The target is the DUF3221 domain-containing protein from Mesobacillus subterraneus.

Target sequence: MALKYIFISLLFLLSGCSDSINAPRTDNPTVKEMLSLNADADLFVAEGYVFSNASHVDWVNEYEYELGEQVGEITKQADTHWEFEDWTASSLPVGTRIYATNAPFYIAIVNGHEIPYIKLVEG

Starting nanobody, numbered sequentially along the chain: QVQLVESGGGLVQAGGSLRLSCAASGSILYAFAAGWYRQAPGKQRELVAAILFAGFTHYADSVKGRFTLSRDNAKNTVYLQMNSLKPEDTAVYYCNVADFREYWGQGTQVTVSS

Predicted complex (target, then binder):
């Protein structure tokens, strides 16, 4: 189990649900898991993945990326995991545009400020 | 409570190798990023190598090809293999892990003699 250090996930996965094994991994963080760890988590869901604000990570803020094409826009804001659907955010305003880059960050632009979000996919 | 414990530093001759380890104790939930910084006397702390959750790695230009960052999620540990060491690699090396917060190790001294 690649996420065996995640106590909450471990409790829910003890049933041995093995959907197999060679199927797409289910180790990626979910909105439910992230909000249970931090109720104030700044995240959004897009394209089947959770993205989390990485502004506090110094090297991410200093990384020289090139802003790419718009990949989407926040369409809903929610604070409970069951209300999250594609392009739902916990904190970003509805209408916030999301851009790809040449780095593994998406960028949200809020009031002219570029905010880095990282895709939470286990690599 | 998360604590990071570095090990593997020491004194080595130029051209030699060291492997640094950073083991996290306590509950680490989802690390967004992990990596190593270093600080030489009288200089600012600089990024050496970092890895994102998705496996993307980034290296400072000065260490590319000589240093290799890896992680073992089962052991909650991040490694820095340092090969072809040079005197200018002498510094205190700090492990850094980030989830919703950033965590830092106490630092481990690496000294490369000529």
């Amino acid at each position: 189990m690649a996420l065996k250090y995640i106590f909450i996930s471990l409790l829910f996965l003890l049933s041995g649900c093995s959907d197999s094994i060679n199927a797409p991994r289910t180790d990626n963080p979910t909105v439910k898991e992230m909000l249970s760890l931090n109720a104030d988590a700044d995240l959004f869901v897009a394209e089947g993945y959770v993205f989390s604000n990485a502004s506090h990570v110094d090297w991410v803020n200093e990384y020289e990326y090139e802003l790419g094409e718009q990949v989407g826009e926040i369409t809903k804001q929610a604070d409970t995991h069951w209300e999250f659907e594609d392009w739902t955010a916990s904190s970003l305003p509805v209408g916030t545009r999301i851009y790809a880059t040449n780095a593994p960050f998406y960028i949200a632009i809020v009031n002219g400020h570029e905010i880095p979000y990282i895709k939470l996919v286990e690599g | 409570q998360v604590q990071l414990v570095e090990s593997g530093g020491g004194l080595v001759q130029a051209g030699g190798s060291l492997r640094l380890s950073c083991a996290a104790s306590g509950s680490i939930l989802y690390a967004f990023a992990a990596g190593w910084y270093r600080q030489a006397p009288g200089k600012q702390r600089e990024l050496v190598a970092a890895i994102l959750f998705a496996g993307f790695t980034h290296y400072a230009d000065s260490v590319k090809g000589r240093f290799t960052l890896s992680r073992d999620n089962a052991k909650n540990t991040v490694y820095l293999q340092m090969n072809s060491l040079k005197p200018e690699d002498t510094a205190v090396y700090y492990c850094n892990v980030a989830d919703f917060r950033e965590y830092w190790g106490q630092g481990t001294q690496v000294t490369v003699s000529s």

All structures and effects on binding described here were computed, not measured in experiments.

## Trial 1

The binder received p.Tyr30Ala in CDR1 and p.Phe53His in CDR2. Tyr30 had touched target Ile6, Pro29, Met34 and Leu37 and hydrogen-bonded to Glu33; Phe53 had rested against target Pro29 and Leu120 through Glu122. Predicted binding was weaker, so the starting design remained the baseline. His53 kept that packing, but Ala30 held no stable contact. Either lost surface or the more polar ring could have been responsible.

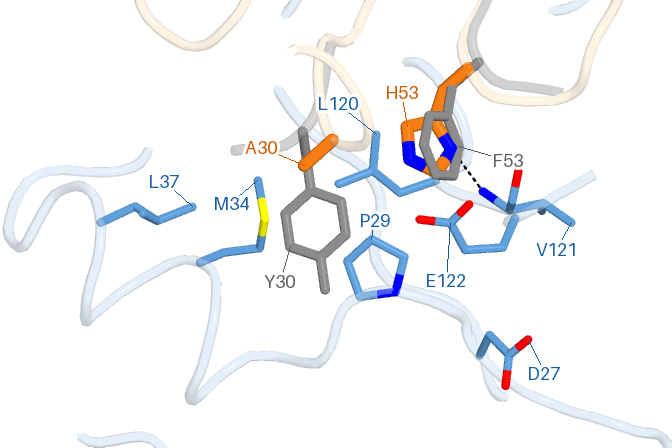
The p.Tyr30Ala and p.Phe53His edits (old side chains gray, new ones orange) near target Pro29, Met34, Leu37 and Val121 (blue). Each close-up shows one of several predicted models, with close polar atoms joined by dashes; the text counts only contacts that most of the models share.

## Trial 2

Two CDR1 edits, p.Leu29Asn and p.Tyr30Ser, replaced the leucine beside target Leu37 and the tyrosine covering that helix. Predicted binding was essentially unchanged, and neither was kept. Asn29 only grazed target Pro29, and Ser30 touched Met34. In the shifted pose, binder Phe32 gained target Ala54 and Val57, perhaps compensating.

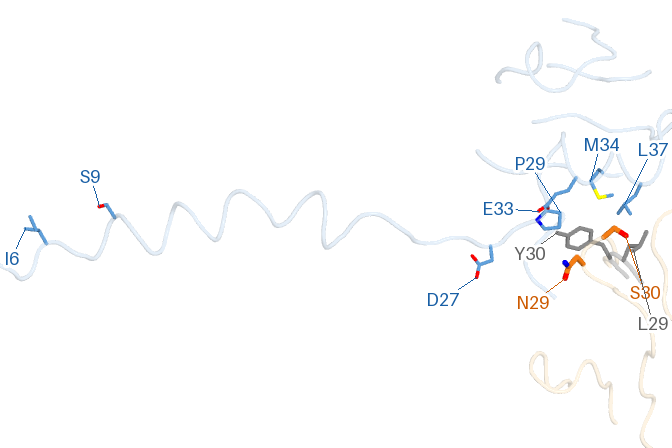
The p.Leu29Asn and p.Tyr30Ser edits with target Pro29, Glu33, Met34 and Leu37.

## Trial 3

This trial paired p.Ala54Gly in CDR2 with p.Phe100Arg in CDR3. Ala54 had brushed the target's C-terminal stretch, while Phe100 had lain against target Met34, Asn38 and Ala41. Predicted binding was far weaker, and the pair was dropped. No reliable complex emerged. A charge may suit this partly nonpolar patch poorly, though glycine could also have loosened CDR2.

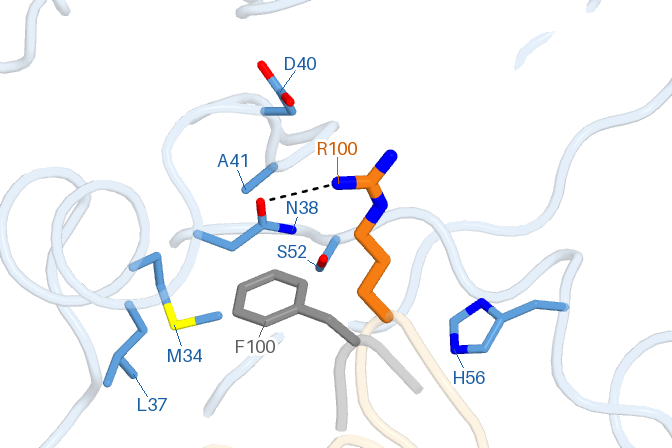
The p.Phe100Arg edit with target Met34, Asn38 and Ala41.

## Trial 4

Next came p.Phe32Tyr in CDR1 and p.Asp99Asn in CDR3. Phe32 had contacted target Met34, Ser52, His56, Ile118 and Leu120; Asp99 had hydrogen-bonded to His56 through its backbone. With predicted binding about level, the baseline stood. Tyr32 bonded to target His56 and the Asn53 backbone, possibly just repaying the cost of desolvating its hydroxyl. Asn99 preserved the backbone bond.

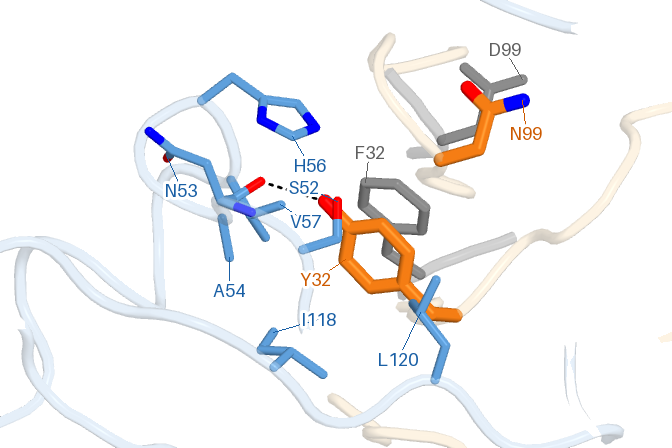
The p.Phe32Tyr and p.Asp99Asn edits with target Asn53, His56, Ile118 and Leu120.

## Trial 5

Here p.Tyr30Met removed the ring beside target Glu33 and Met34, and p.Phe56Tyr altered a CDR2 ring touching target Tyr63 and Pro104. The pair was predicted to diminish binding and was discarded. Met30 retained only target Pro29 and Met34, and Tyr56 lost Tyr63. Since serine had been tolerated at binder position 30, the Tyr63 loss may have mattered more.

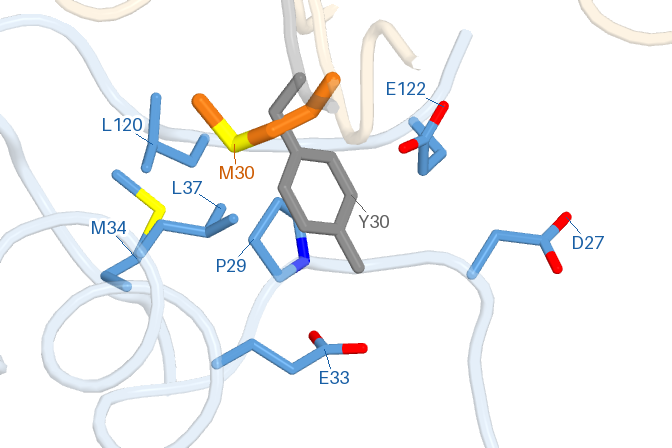
The p.Tyr30Met edit with target Pro29, Glu33 and Met34.

## Trial 6

The edits were p.Tyr30Arg, again at the hydrogen bond to target Glu33, and p.Glu102Leu in CDR3. Glu102 had touched target His56, close to the like-charged Asp58. Predicted binding held steady, and neither edit advanced. Arg30 formed salt bridges with target Glu33 and Glu122, while Leu102 scarcely reached His56. Binder Phe32 lost target Met34 and Ser52, which may have offset the better charge pairing.

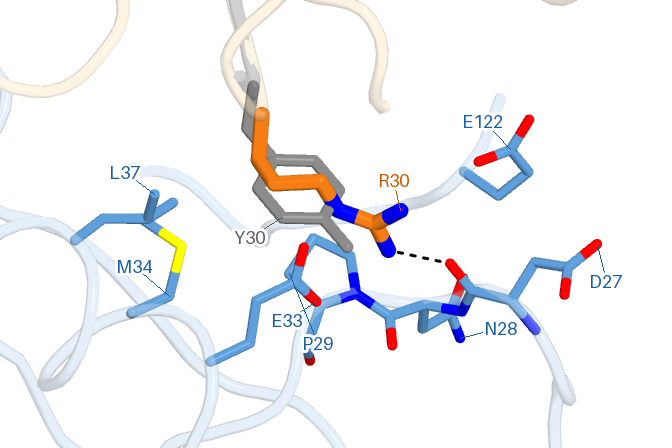
The p.Tyr30Arg edit with target Asp27, Glu33 and Glu122.

## Trial 7

CDR2 received p.Leu52Val and p.Phe53Asn. Leu52 had sat against target Trp59 and Pro104, and Phe53 against Pro29 and the C-terminal residues. The baseline stayed, as predicted binding was much the same. Val52 kept both partners and added target Ile118, whereas Asn53 retained only Val121. A ring at binder position 53 therefore seemed dispensable, at least alongside Val52.

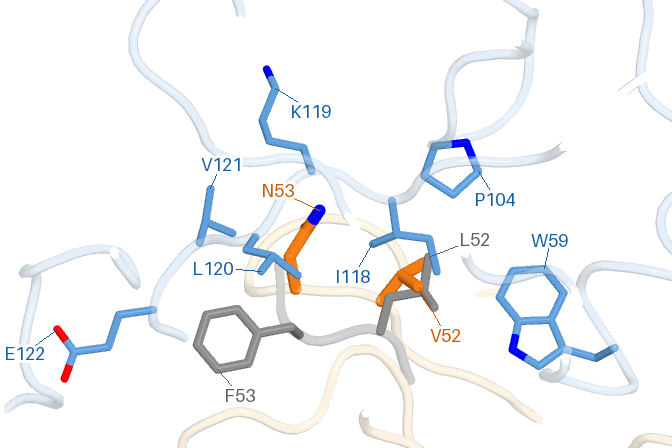
The p.Leu52Val and p.Phe53Asn edits with target Trp59, Pro104, Ile118 and Val121.

## Trial 8

This trial combined p.Ile28Leu, at a CDR1 residue without lasting target contact, and p.Ala50Asp, at a CDR2 residue against target Trp59. Predicted binding was sharply reduced, and both were rejected. The complex could not be modelled with confidence. Burying a carboxylate against the tryptophan was the likelier cause, although it was not tested alone.

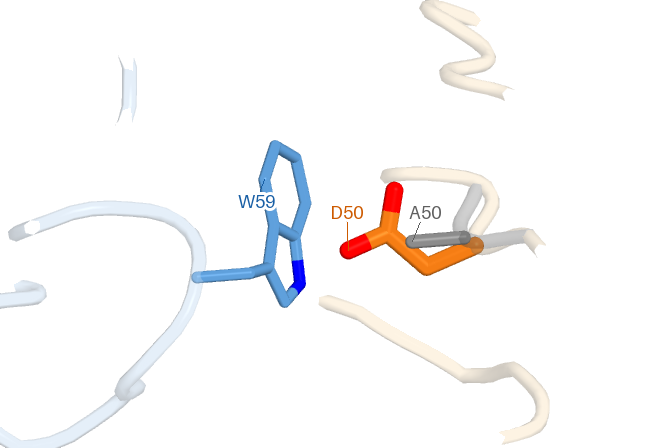
The p.Ala50Asp edit beside target Trp59, with the variant overlaid on the baseline pose.

## Trial 9

With p.Leu52Thr came p.Arg101Tyr in CDR3. Leu52 had contacted target Trp59 and Pro104, while Arg101 had only skimmed His56. Predicted binding was effectively unchanged, leaving the baseline in place. Thr52 held both contacts and Tyr101 stayed peripheral. Like valine, a small branched side chain apparently sufficed at binder position 52.

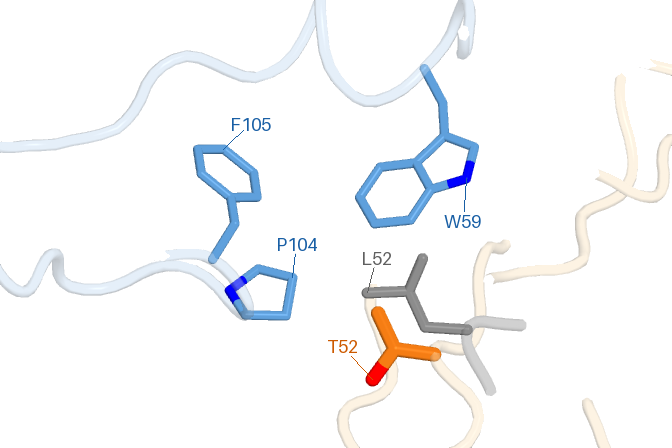
The p.Leu52Thr edit with target Trp59, Pro104 and Phe105.

## Trial 10

Two binder rings were exchanged through p.Phe53His and p.Phe100Leu. Phe53 had spanned target Pro29 and Leu120 through Glu122, and Phe100 had met Met34, Asn38 and Ala41. Predicted binding was weaker, so neither was retained. His53 held only target Val121, while Leu100 kept all three partners. Histidine had now featured in two weaker designs, but leucine may also have filled its site less fully.

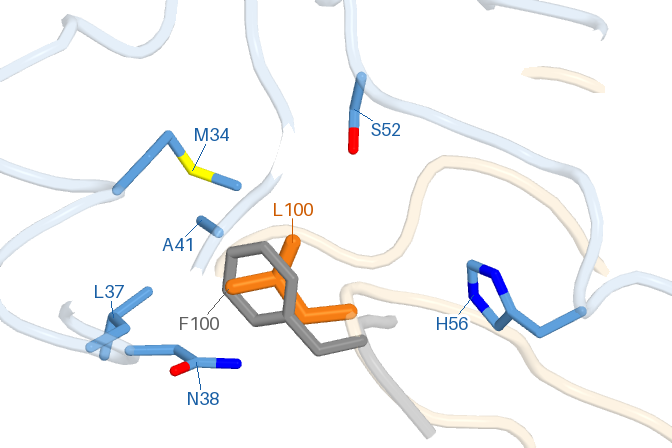
The p.Phe100Leu edit with target Met34, Asn38 and Ala41.

## Trial 11

The binder took p.Leu52Trp, facing target Trp59 and Pro104, and p.Asp99Thr, at the backbone bond to target His56. These edits were predicted to diminish binding greatly and were set aside. Trp52 added target Val60 and Ile118, and Thr99 kept the bond, so these contacts did not explain the drop. The bulky ring may have forced a poorer overall fit.

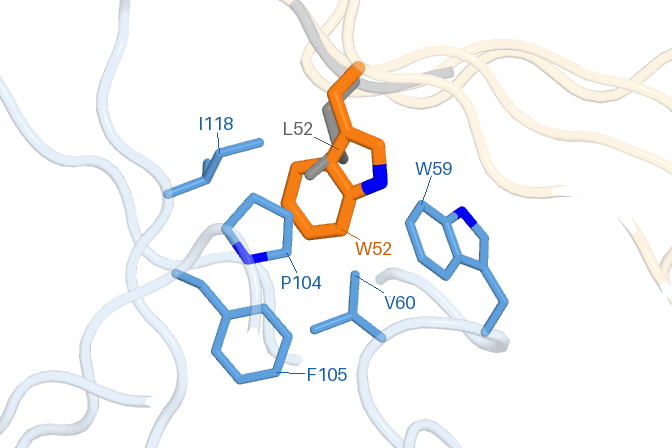
The p.Leu52Trp edit with target Trp59, Val60, Pro104 and Ile118.

## Trial 12

This pair was p.Leu52Phe, at the contact with target Trp59 and Pro104, and p.Phe100Tyr, at the contact with Met34, Asn38 and Ala41. Predicted binding was much weaker, and the baseline stood. Phe52 reached more target residues, but Tyr100 kept only Asn38, and binder Phe32 lost target Met34 and Ser52. As with tryptophan, a ring at position 52 may have displaced the binder, though the new hydroxyl could share the blame.

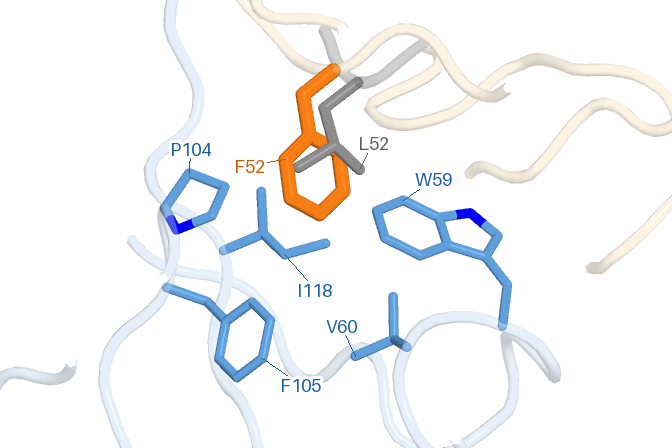
The p.Leu52Phe edit with target Trp59, Val60, Pro104, Phe105 and Ile118.

## Trial 13

CDR2 received p.Phe53Tyr and p.Ala54Gln. Phe53 had covered target Pro29 and Leu120 through Glu122, with a backbone bond to Gly123; Ala54 had only brushed Lys119, Val121 and Gly123. Predicted binding was stronger, and this design became the baseline. Tyr53 preserved those contacts, while Gln54 touched target Val121 and hydrogen-bonded to the Pro104 backbone. Binder Arg71 and Asn73 also bonded to the target's C-terminal residues. Glutamine's longer polar reach plausibly helped, though it was not isolated.

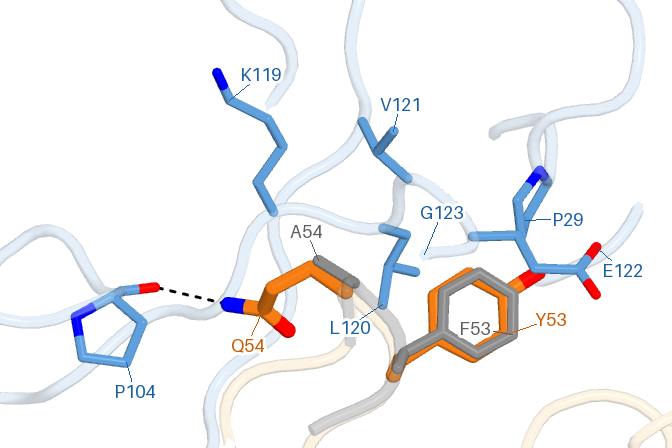
The p.Phe53Tyr and p.Ala54Gln edits with target Pro29, Pro104, Val121 and Gly123.

## Trial 14

The new baseline received p.Phe32Leu and p.Glu102Gln. Phe32 had contacted target Met34, Ser52, His56, Ile118 and Leu120, while Glu102 had hovered near His56, Val57 and Asp58. The pair was predicted to boost binding and was carried forward. Leu32 touched just target Ala54 and Ile118, and Gln102 bonded to the His56 backbone. Because Leu102 had also removed the charge without a net gain, the amide's hydrogen bonding or leucine's fit at position 32 may have mattered.

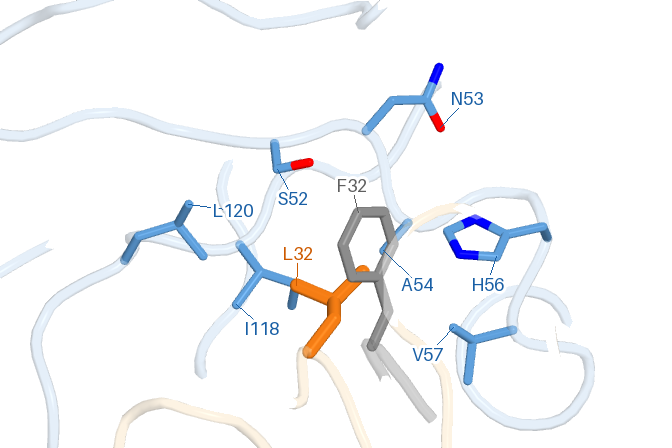
The p.Phe32Leu edit with target Ala54, His56, Ile118 and Leu120.

## Trial 15

CDR1 was altered by p.Leu29Ser and p.Ala31Ile. Leu29 had by now only grazed target Arg25 and Leu37, and Ala31 had no persistent contact. Predicted binding was improved, and both joined the baseline. Ser29 settled against target Leu37, while Ile31 still made no stable contact. The effect was probably indirect, perhaps through loop shape: binder Tyr30 gained a hydrogen bond to target Ser52, and framework Tyr37 one to the target's Trp59 backbone.

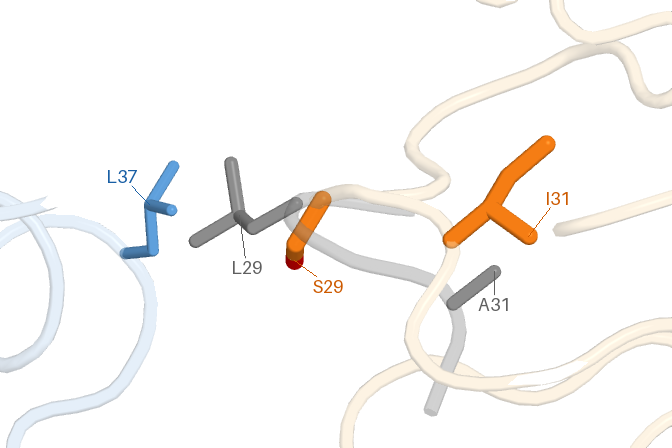
The p.Leu29Ser and p.Ala31Ile edits near target Leu37, with the previous binder overlaid on the new pose.

## Trial 16

This trial introduced p.Leu32Gly and p.Asp99Gly. Leu32 had rested on target Ala54 and Ile118, and Asp99's backbone had bonded to His56. Predicted binding was drastically reduced, and the edits were abandoned. No trustworthy pose was obtained. The glycines may have removed hydrophobic packing and made both loops too flexible.

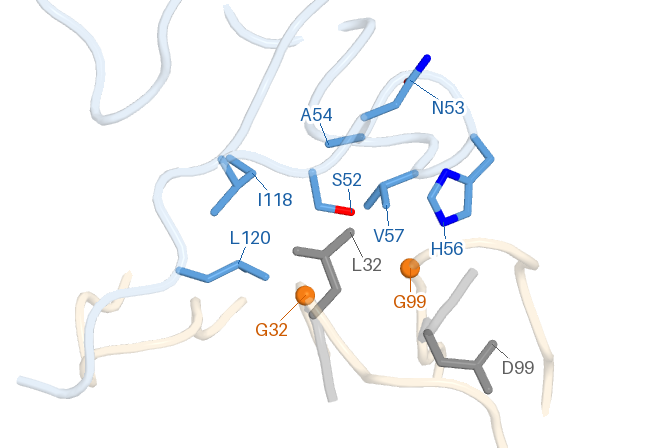
The p.Leu32Gly and p.Asp99Gly edits near target Ala54, His56 and Ile118, with the variant overlaid on the baseline pose.

## Trial 17

CDR3 received p.Asn96Gln and p.Phe100Tyr. Asn96 had lacked a regular target partner, while Phe100 had packed against target Met34, Leu37, Asn38 and Ala41. Predicted binding was weaker, and the baseline was retained. Gln96 skimmed target Val57 and Trp59. Tyr100 kept its backbone bond to target His56 but again packed only against Asn38, suggesting that the hydroxyl fit this site poorly.

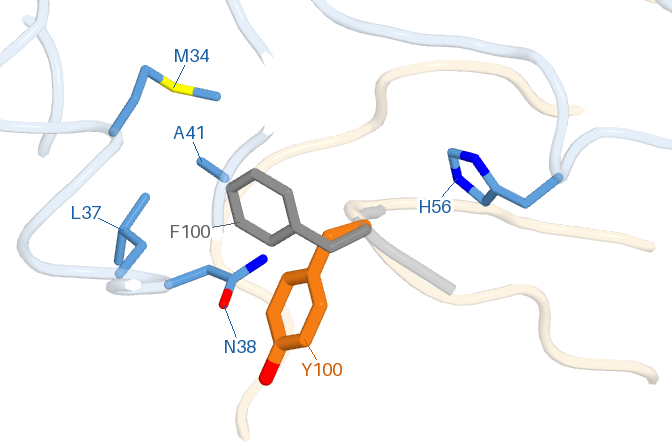
The p.Phe100Tyr edit with target Met34, Leu37, Asn38 and Ala41.

## The final design and the target's preferences

The best design came from trial 15 and carried p.Leu29Ser, p.Ala31Ile, p.Phe32Leu, p.Phe53Tyr, p.Ala54Gln and p.Glu102Gln. Its interface was modelled confidently, and its predicted binding was far stronger than the starting design's.

Final sequence: QVQLVESGGGLVQAGGSLRLSCAASGSISYILAAGWYRQAPGKQRELVAAILYQGFTHYADSVKGRFTLSRDNAKNTVYLQMNSLKPEDTAVYYCNVADFRQYWGQGTQVTVSS

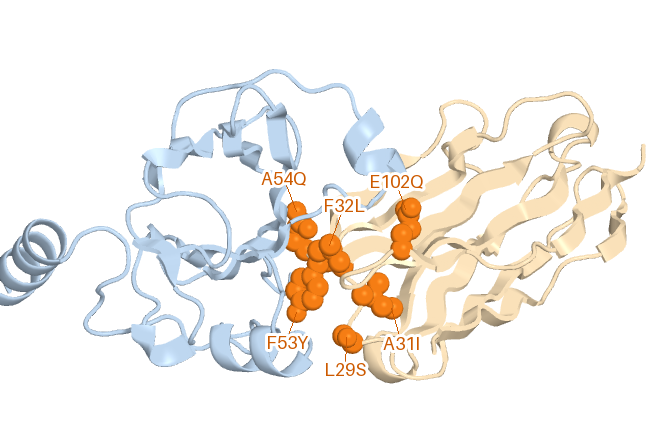
The final complex, with the target pale blue, the binder pale orange and the changed side chains as orange spheres.

Although edits always came in pairs, the predictions favored two nonpolar anchors. Target Trp59 and Pro104 were covered by binder Leu47, Ala50, Leu52 and Phe56, with leucine, valine or threonine acceptable at position 52. Target Met34, Leu37, Asn38 and Ala41 held binder Phe100, and every design replacing it fared worse. Between these anchors, binder Leu32 supplied a hydrophobic contact with target Ala54 and Ile118.

Around them, the predictions favored binder Tyr53 along the target's C-terminal stretch, Gln54 bonding to the target's Pro104 backbone, and neutral Gln102 beside target His56 and Asp58, with Asp58 paired to framework Arg45. Binder Ser29 and Ile31 were favored together, while position 30 was more permissive. On the binder, the predictions argued against aspartate at 50, aromatic rings at 52, histidine at 53 and glycines at the loop contacts.